Interviewer: The target is nitroreductase: MMNKKIYERYKKSVENDLRNYPYWLLAIETPGLGSPNRWGQIKQNGYSHTSTVEEDMLRDMEKSWKVDVITKVLGQLDPKSKKIIEEWYFRDIMTREEIQVSLNLDKNKFYYYRNRTLKKFMAALNYI

The starting nanobody, numbered sequentially along its chain, is: QWQLVESGGGLVQAGGSLRLSCTASGFTVSNYNTAWYRQTAGNEREWVAFIRSNGITRYAKSVKGRFTISRDNAKNTVYLQMNSLKPEDTAVYYCATGEPIYGGGVEVHWGQGTPVTVSS

The predicted pose of the binder on its target:
């Protein structure tokens, strides 16, 4: 049984992973071009950032694994749950209400499908 | 316990070929993402090639068309076939595999490295 405080932490982590998934997928498909850390630095007025080779490698391996996991789970989802993830997290253009209308879901059913699906991602991504 | 052991390095003439092996123990290598890196003296390790668990491969620009990454699941081994070798390919070659860990992260496991020298 997961306490509510821990669930909310993992929920935020999974939601962040899902929002980044389209960008990570692009980065993996174009290695060297899509590896921002290989470029070394973010330079803005008065500071820079430099990653170590080991830090860059950890980040690349982690992103690649998460892409593989998210892709697998997406392929196993029912159509309504998959559509919620695509519209809410990947596209991030429609409001919740607009997604509800497009899928003919009331508010309670929308959150039921979304929350159930987030738990599947939590397990698959080793958060729980 | 996850372990990786590279082998197959050595001295070879420019234009020649060499095949490196990365044999995994303690896990099934085809279930994870594996990469080859190389390091020359005084420099940081550089990425060379990558094979994902789903079989997709990618290569650094400097080796594309000359190097091929593959794996043999029966031998739990990842290979790097290096053709048309150049003196600038001289380096210690390392394989690395990412282990998913509790908390949503990955731990990278490295081999000990195998030296490759390409003479003119």
């Amino acid at each position: 049984m997961m306490n509510k405080k821990i669930y909310e932490r993992y929920k935020k982590s999974v939601e962040n992973d899902l929002r980044n998934y389209p960008y990570w997928l692009l980065a993996i498909e174009t290695p060297g071009l899509g590896s921002p850390n290989r470029w070394g630095q973010i330079k803005q007025n008065g500071y820079s950032h430099t990653s170590t080779v080991e830090e860059d490698m950890l980040r690349d391996m982690e992103k690649s694994w998460k892409v593989d996991v998210i892709t697998k789970v997406l392929g196993q989802l029912d159509p309504k749950s998959k559509k919620i993830i695509e519209e809410w997290y990947f596209r991030d253009i429609m409001t919740r209400e607009e997604i509800q209308v497009s899928l003919n879901l009331d508010k309670n059913k929308f959150y039921y499908y979304r929350n159930r699906t987030l738990k599947k991602f939590m397990a698959a991504l080793n958060y729980i | 316990q996850w372990q990786l052991v590279e082998s197959g390095g050595g001295l070879v003439q420019a234009g020649g070929s060499l095949r490196l092996s990365c044999t995994a123990s303690g896990f099934t290598v085809s279930n994870y993402n594996t990469a080859w890196y190389r390091q020359t003296a005084g420099n940081e390790r550089e990425w060379v090639a990558f094979i994902r668990s789903n079989g997709i491969t990618r290569y650094a620009k400097s080796v594309k068309g000359r190097f091929t990454i593959s794996r043999d699941n029966a031998k739990n081994t990842v290979y790097l076939q290096m053709n048309s070798l150049k003196p600038e390919d001289t380096a210690v070659y390392y394989c690395a595999t990412g282990e998913p860990i509790y908390g949503g992260g990955v731990e990278v496991h490295w081999g000990q490295g195998t030296p490759v020298t390409v003479s003119s």

Designer: All structures and binding effects here are computed, not measured.

Interviewer: Binder Ala96, in CDR3, grazes target Met61. Does A96F show enhanced predicted affinity over the starting parent?

Designer: No, diminished. The mutant has no reliable pose, so I can only infer that the ring is too bulky.

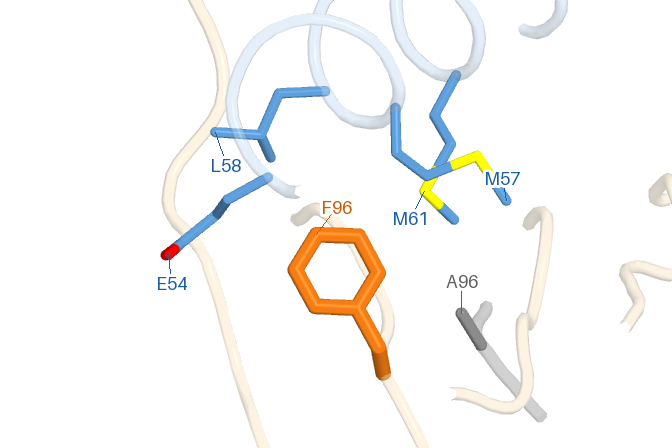
A96F, with the old side chain gray, the new one orange, and target Glu54, Met57, Leu58 and Met61 blue. The close-ups each come from a single predicted structure, whose polar contacts are dashed; the description keeps to bonds found in a majority of the models.

Interviewer: CDR3's Gly103 hydrogen-bonds to target Asn126, backbone to backbone. Could G103P cost the binder some grip?

Designer: No, the predicted grip stays as before, and the parent is kept. Proline brushes target Tyr10, Asn126 and Tyr127. The Asn126 bond disappears, as does binder Gly104's bond to target Lys66, but binder Tyr102 now rests against Asn126, perhaps compensating.

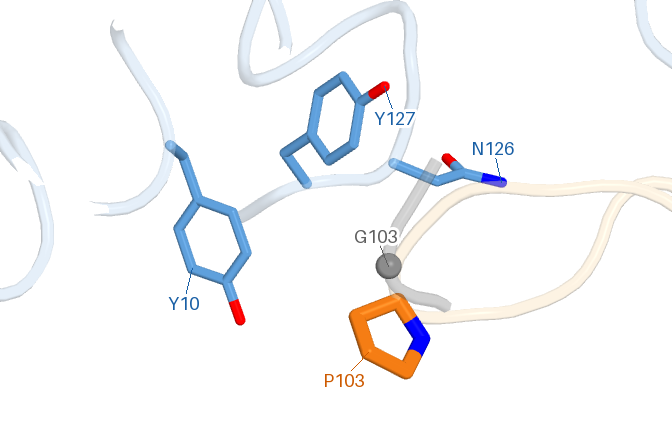
G103P beside target Tyr10, Asn126 and Tyr127.

Interviewer: CDR1's Asn33 hydrogen-bonds to target Ser64 and Asp68, while CDR3's Gly98 skims target Met61. What would you anticipate from N33L/G98L?

Designer: A decline in predicted binding, with no dependable pose. Lost hydrogen bonds or crowding could be responsible, but the changes cannot be separated.

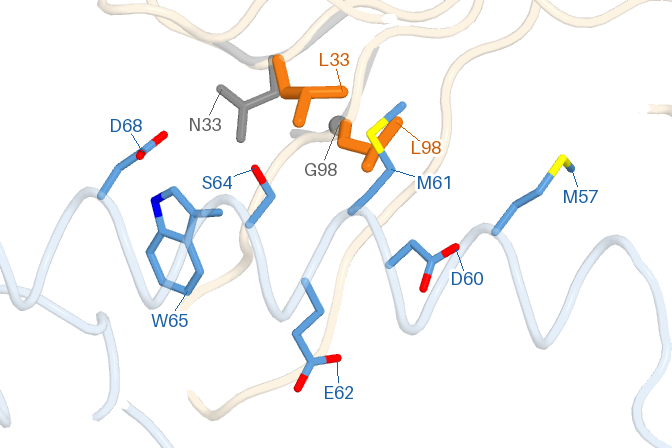
N33L/G98L laid onto the parent's pose, with target Met61, Ser64 and Asp68.

Interviewer: CDR2's Arg58 lies against target Glu29 and hydrogen-bonds to its backbone. Does R58D enhance predicted affinity?

Designer: No, it diminishes it. The pose is uncertain, but aspartate is short, cannot donate that bond and may repel Glu29.

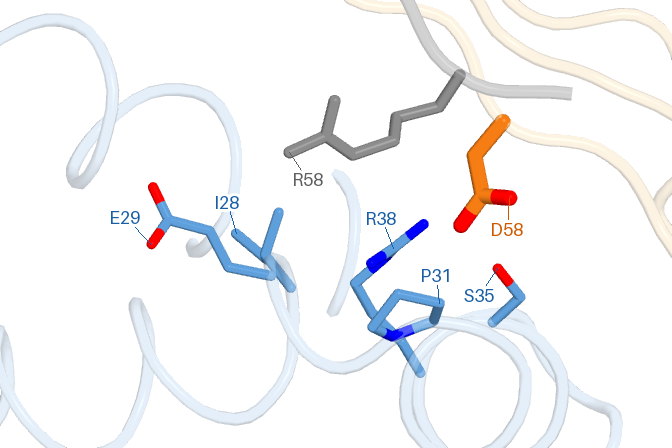
R58D near target Ile28, Glu29 and Pro31.

Interviewer: Could N33E loosen the grip, given binder Asn33's bonds to target Ser64 and Asp68?

Designer: No, the modelled grip tightens, and this becomes the parent. Glu33 keeps the Ser64 bond and forms a salt bridge with target Arg38. That charge pairing probably outweighs losing the Asp68 bond and binder Phe50's contact with Ser64.

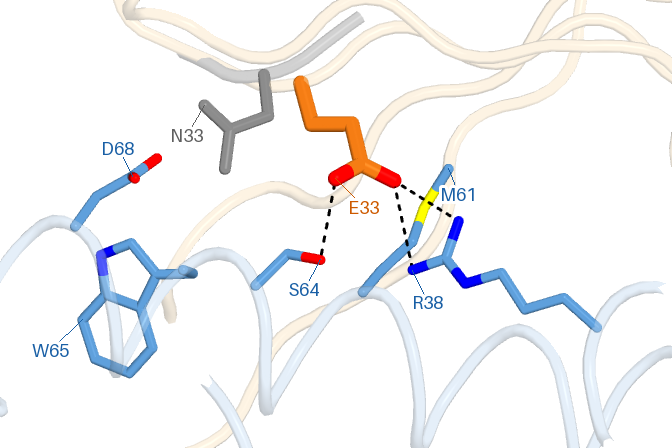
N33E with target Arg38, Ser64 and Asp68.

Interviewer: In CDR2, Phe50 now sits against target Ile28 and Arg38, and Ile56 against target Glu29. What would you expect from F50E/I56R?

Designer: A large decline in predicted binding, without a trustworthy pose. Swapping hydrophobic side chains for charged ones may spoil the packing, though neither change can be blamed individually.

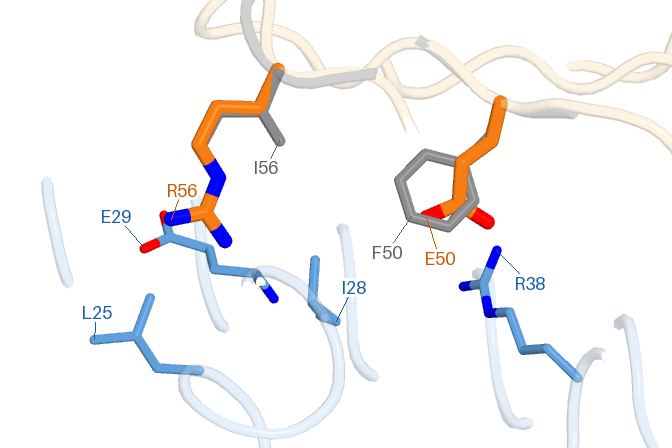
F50E/I56R laid onto the parent's pose, with target Ile28, Glu29 and Arg38.

Interviewer: CDR3's Gly105 lightly contacts target Glu62 and Trp65. Does G105P show enhanced affinity over the parent?

Designer: No, predicted affinity is greatly diminished. No clear pose emerges to explain it; the loop may need a backbone shape that proline forbids.

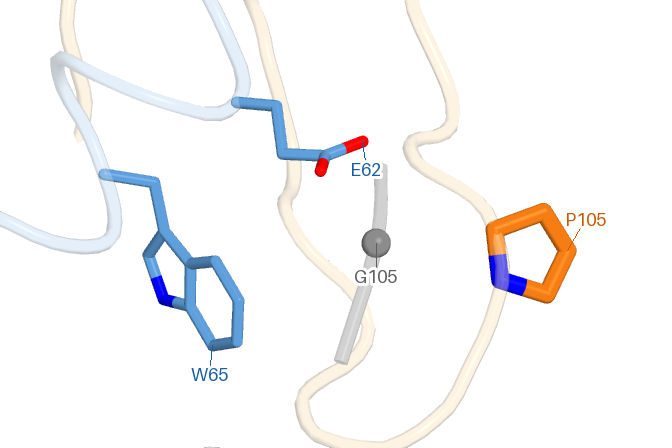
G105P laid onto the parent's pose, with target Glu62 and Trp65.

Interviewer: In this parent, binder Arg58 leans on target Pro31. Could R58Y cost some grip?

Designer: Yes, the predicted grip loosens sharply, and the placement is unresolved. A rigid ring may fit poorly where flexible arginine lies.

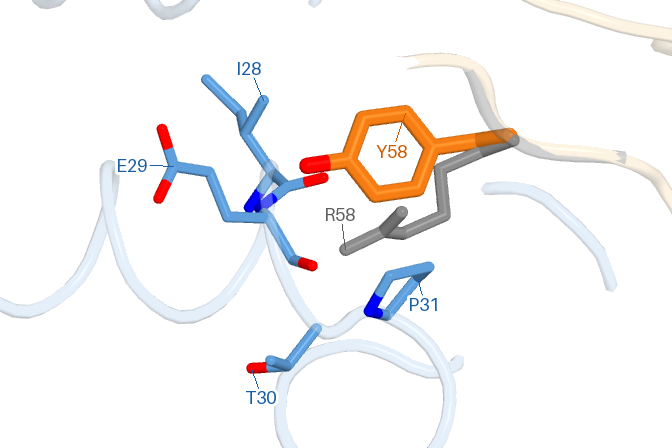
R58Y laid onto the parent's pose, with target Ile28, Glu29, Thr30 and Pro31.

Interviewer: And if you tried R58L at that same Pro31 contact?

Designer: A large predicted decline, again with no reliable pose. Aspartate, tyrosine and leucine all fall short, suggesting that arginine's reach, positive charge or hydrogen bonding matters.

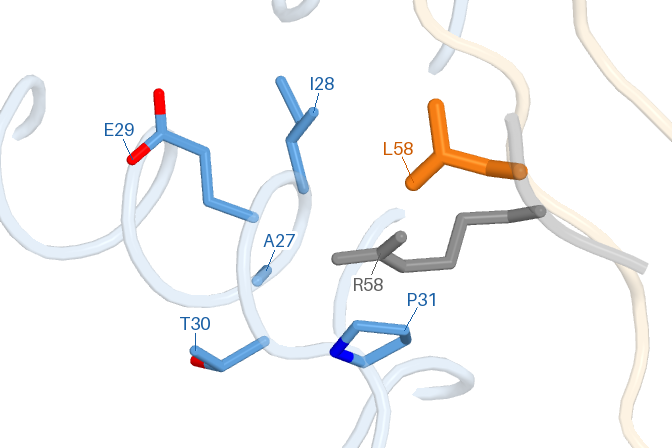
R58L near target Ile28, Glu29, Thr30 and Pro31.

Interviewer: Binder Glu33 pairs with target Arg38 and bonds to target Ser64. Does E33S enhance predicted affinity?

Designer: No, it is diminished. Serine retains the Ser64 bond, and binder Trp47 gains contact with target Pro36, but the salt bridge is gone, a likely cost in this parent.

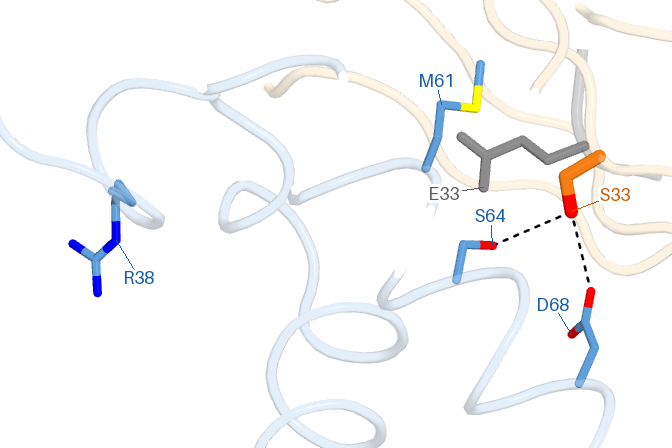
E33S with target Arg38, Ser64 and Asp68.

Interviewer: Binder Gly103 still has its backbone bond to target Asn126. Could G103Y weaken the hold?

Designer: Yes, the computed hold weakens greatly, leaving no convincing pose. Since proline is tolerated in the earlier parent, tyrosine's bulk seems a likelier cause than lost flexibility.

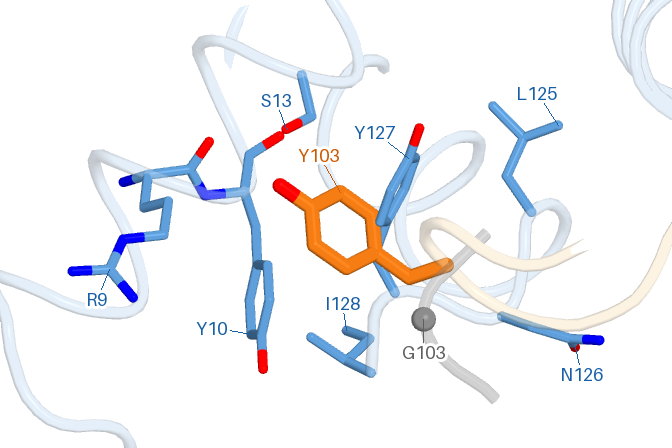
G103Y laid onto the parent's pose, with target Tyr10, Asn126 and Tyr127.

Interviewer: CDR3's Val108 nestles against target Met57, Leu58 and Met61. What would you anticipate from V108L?

Designer: An improvement in predicted binding, making this the parent. Leucine keeps those contacts and also reaches target Glu54, probably covering this largely hydrophobic helix face more fully.

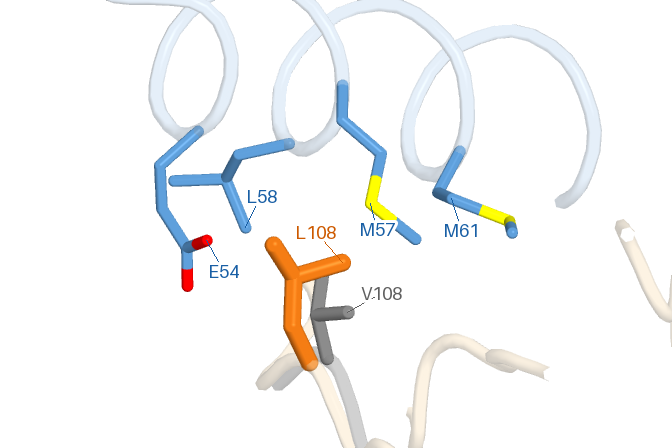
V108L against target Glu54, Met57, Leu58 and Met61.

Interviewer: With binder Leu108 on that patch and Ala96 just reaching target Met61, does A96L/L108F enhance affinity?

Designer: No, predicted affinity falls steeply, and the pose is uncertain. Larger side chains may crowd the helix, consistent with A96F, but either change could be responsible.

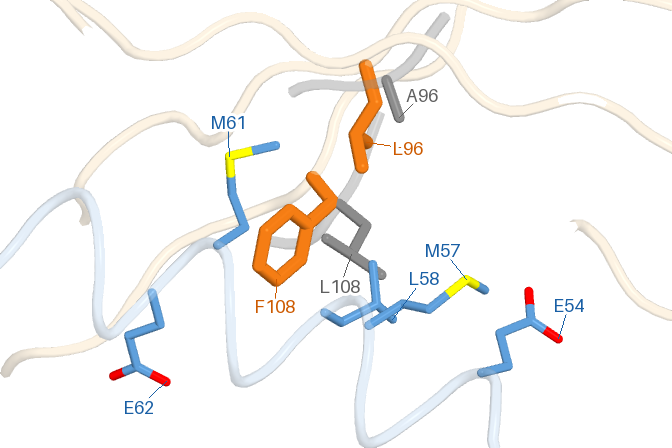
A96L/L108F with target Met57, Leu58 and Met61.

Interviewer: Could L108D, replacing the leucine on that same patch, cost some grip?

Designer: Yes, the modelled grip loosens severely. There is no dependable pose, but a negative charge presumably suits neither the hydrophobic surface nor target Glu54.

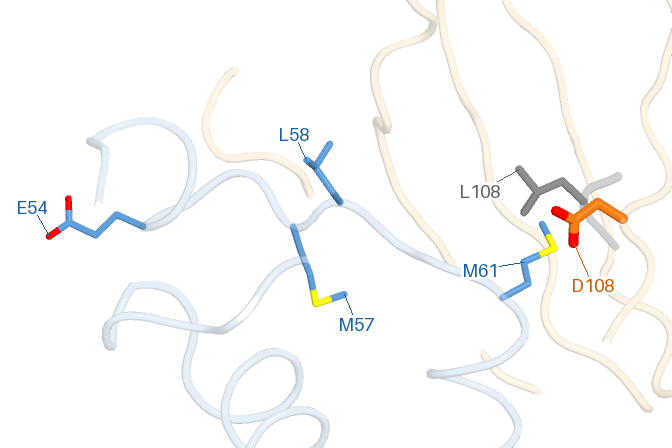
L108D with target Glu54, Met57, Leu58 and Met61.

Interviewer: In the current parent, binder Glu33 bonds only to target Ser64. CDR2's Arg52 touches target Ile28, hydrogen-bonds to Ser64 and forms a salt bridge with target Asp68. What would you expect from E33A/R52Y?

Designer: Improved predicted binding, so both changes carry forward. Ala33 only skims target Met61 and Ser64, while Tyr52 lies against Ile28 and Ser64. Binder Tyr37 gains contact with target Val53, and binder Phe50 with Met61. Closer packing may outweigh the lost polar bonds, but the credit belongs to the pair.

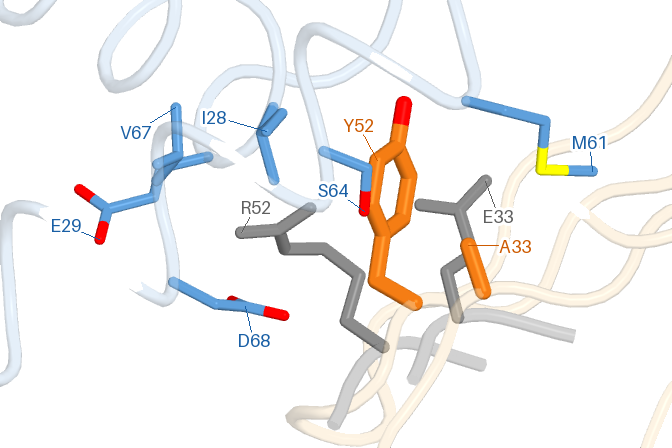
E33A/R52Y with target Ile28, Met61, Ser64 and Asp68.

Interviewer: Binder Gly98 makes only glancing contact with target Met61. Does G98S show enhanced affinity over the parent?

Designer: No, predicted affinity is much diminished. Serine presses against Met61 and binder Val106 gains contact with target Leu58, while binder Trp110 loses a hydrogen bond to target Glu54. These contacts hardly explain so large a drop; the loop may need glycine's small size or flexibility.

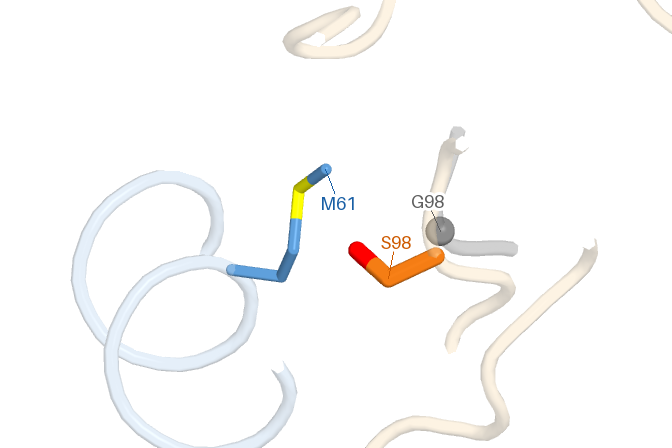
G98S beside target Met61.

Interviewer: Which design ranks best overall?

Designer: The one carrying N33A/R52Y/V108L, predicted to bind far better than the start, with a confidently modelled interface: QWQLVESGGGLVQAGGSLRLSCTASGFTVSNYATAWYRQTAGNEREWVAFIYSNGITRYAKSVKGRFTISRDNAKNTVYLQMNSLKPEDTAVYYCATGEPIYGGGVELHWGQGTPVTVSS

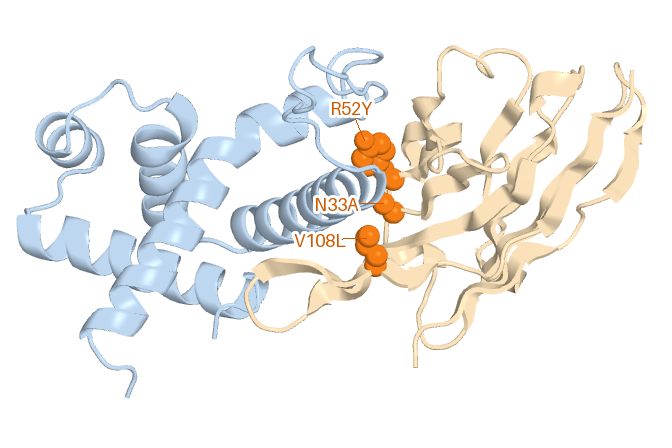
The final complex, with the target pale blue, the binder pale orange and the N33A/R52Y/V108L side chains as orange spheres.

Interviewer: What does this target want from a binder?

Designer: The predictions favor hydrophobic cover along the target helix from Val53 to Trp65, supplied by binder Tyr37, Phe50, Pro100, Val106, Leu108 and Trp110. At binder position 108, they prefer leucine to valine and strongly disfavor aspartate. Alongside Arg52, position 33 does better with glutamate than asparagine or serine, yet alanine paired with Tyr52 ranks higher still.

Polar contacts surround that core. Binder Arg58 bonds to the backbone of target Ile28 and Thr30, and binder Ser53 to target Asp68. The backbones of binder Gly103 and Gly104 bond to target Asn126 and Lys66, respectively.

In the binder, the predictions favor keeping Arg58, a small residue at 96, and glycine at 98 and 105, while avoiding tyrosine at 103 and the charged pair F50E/I56R.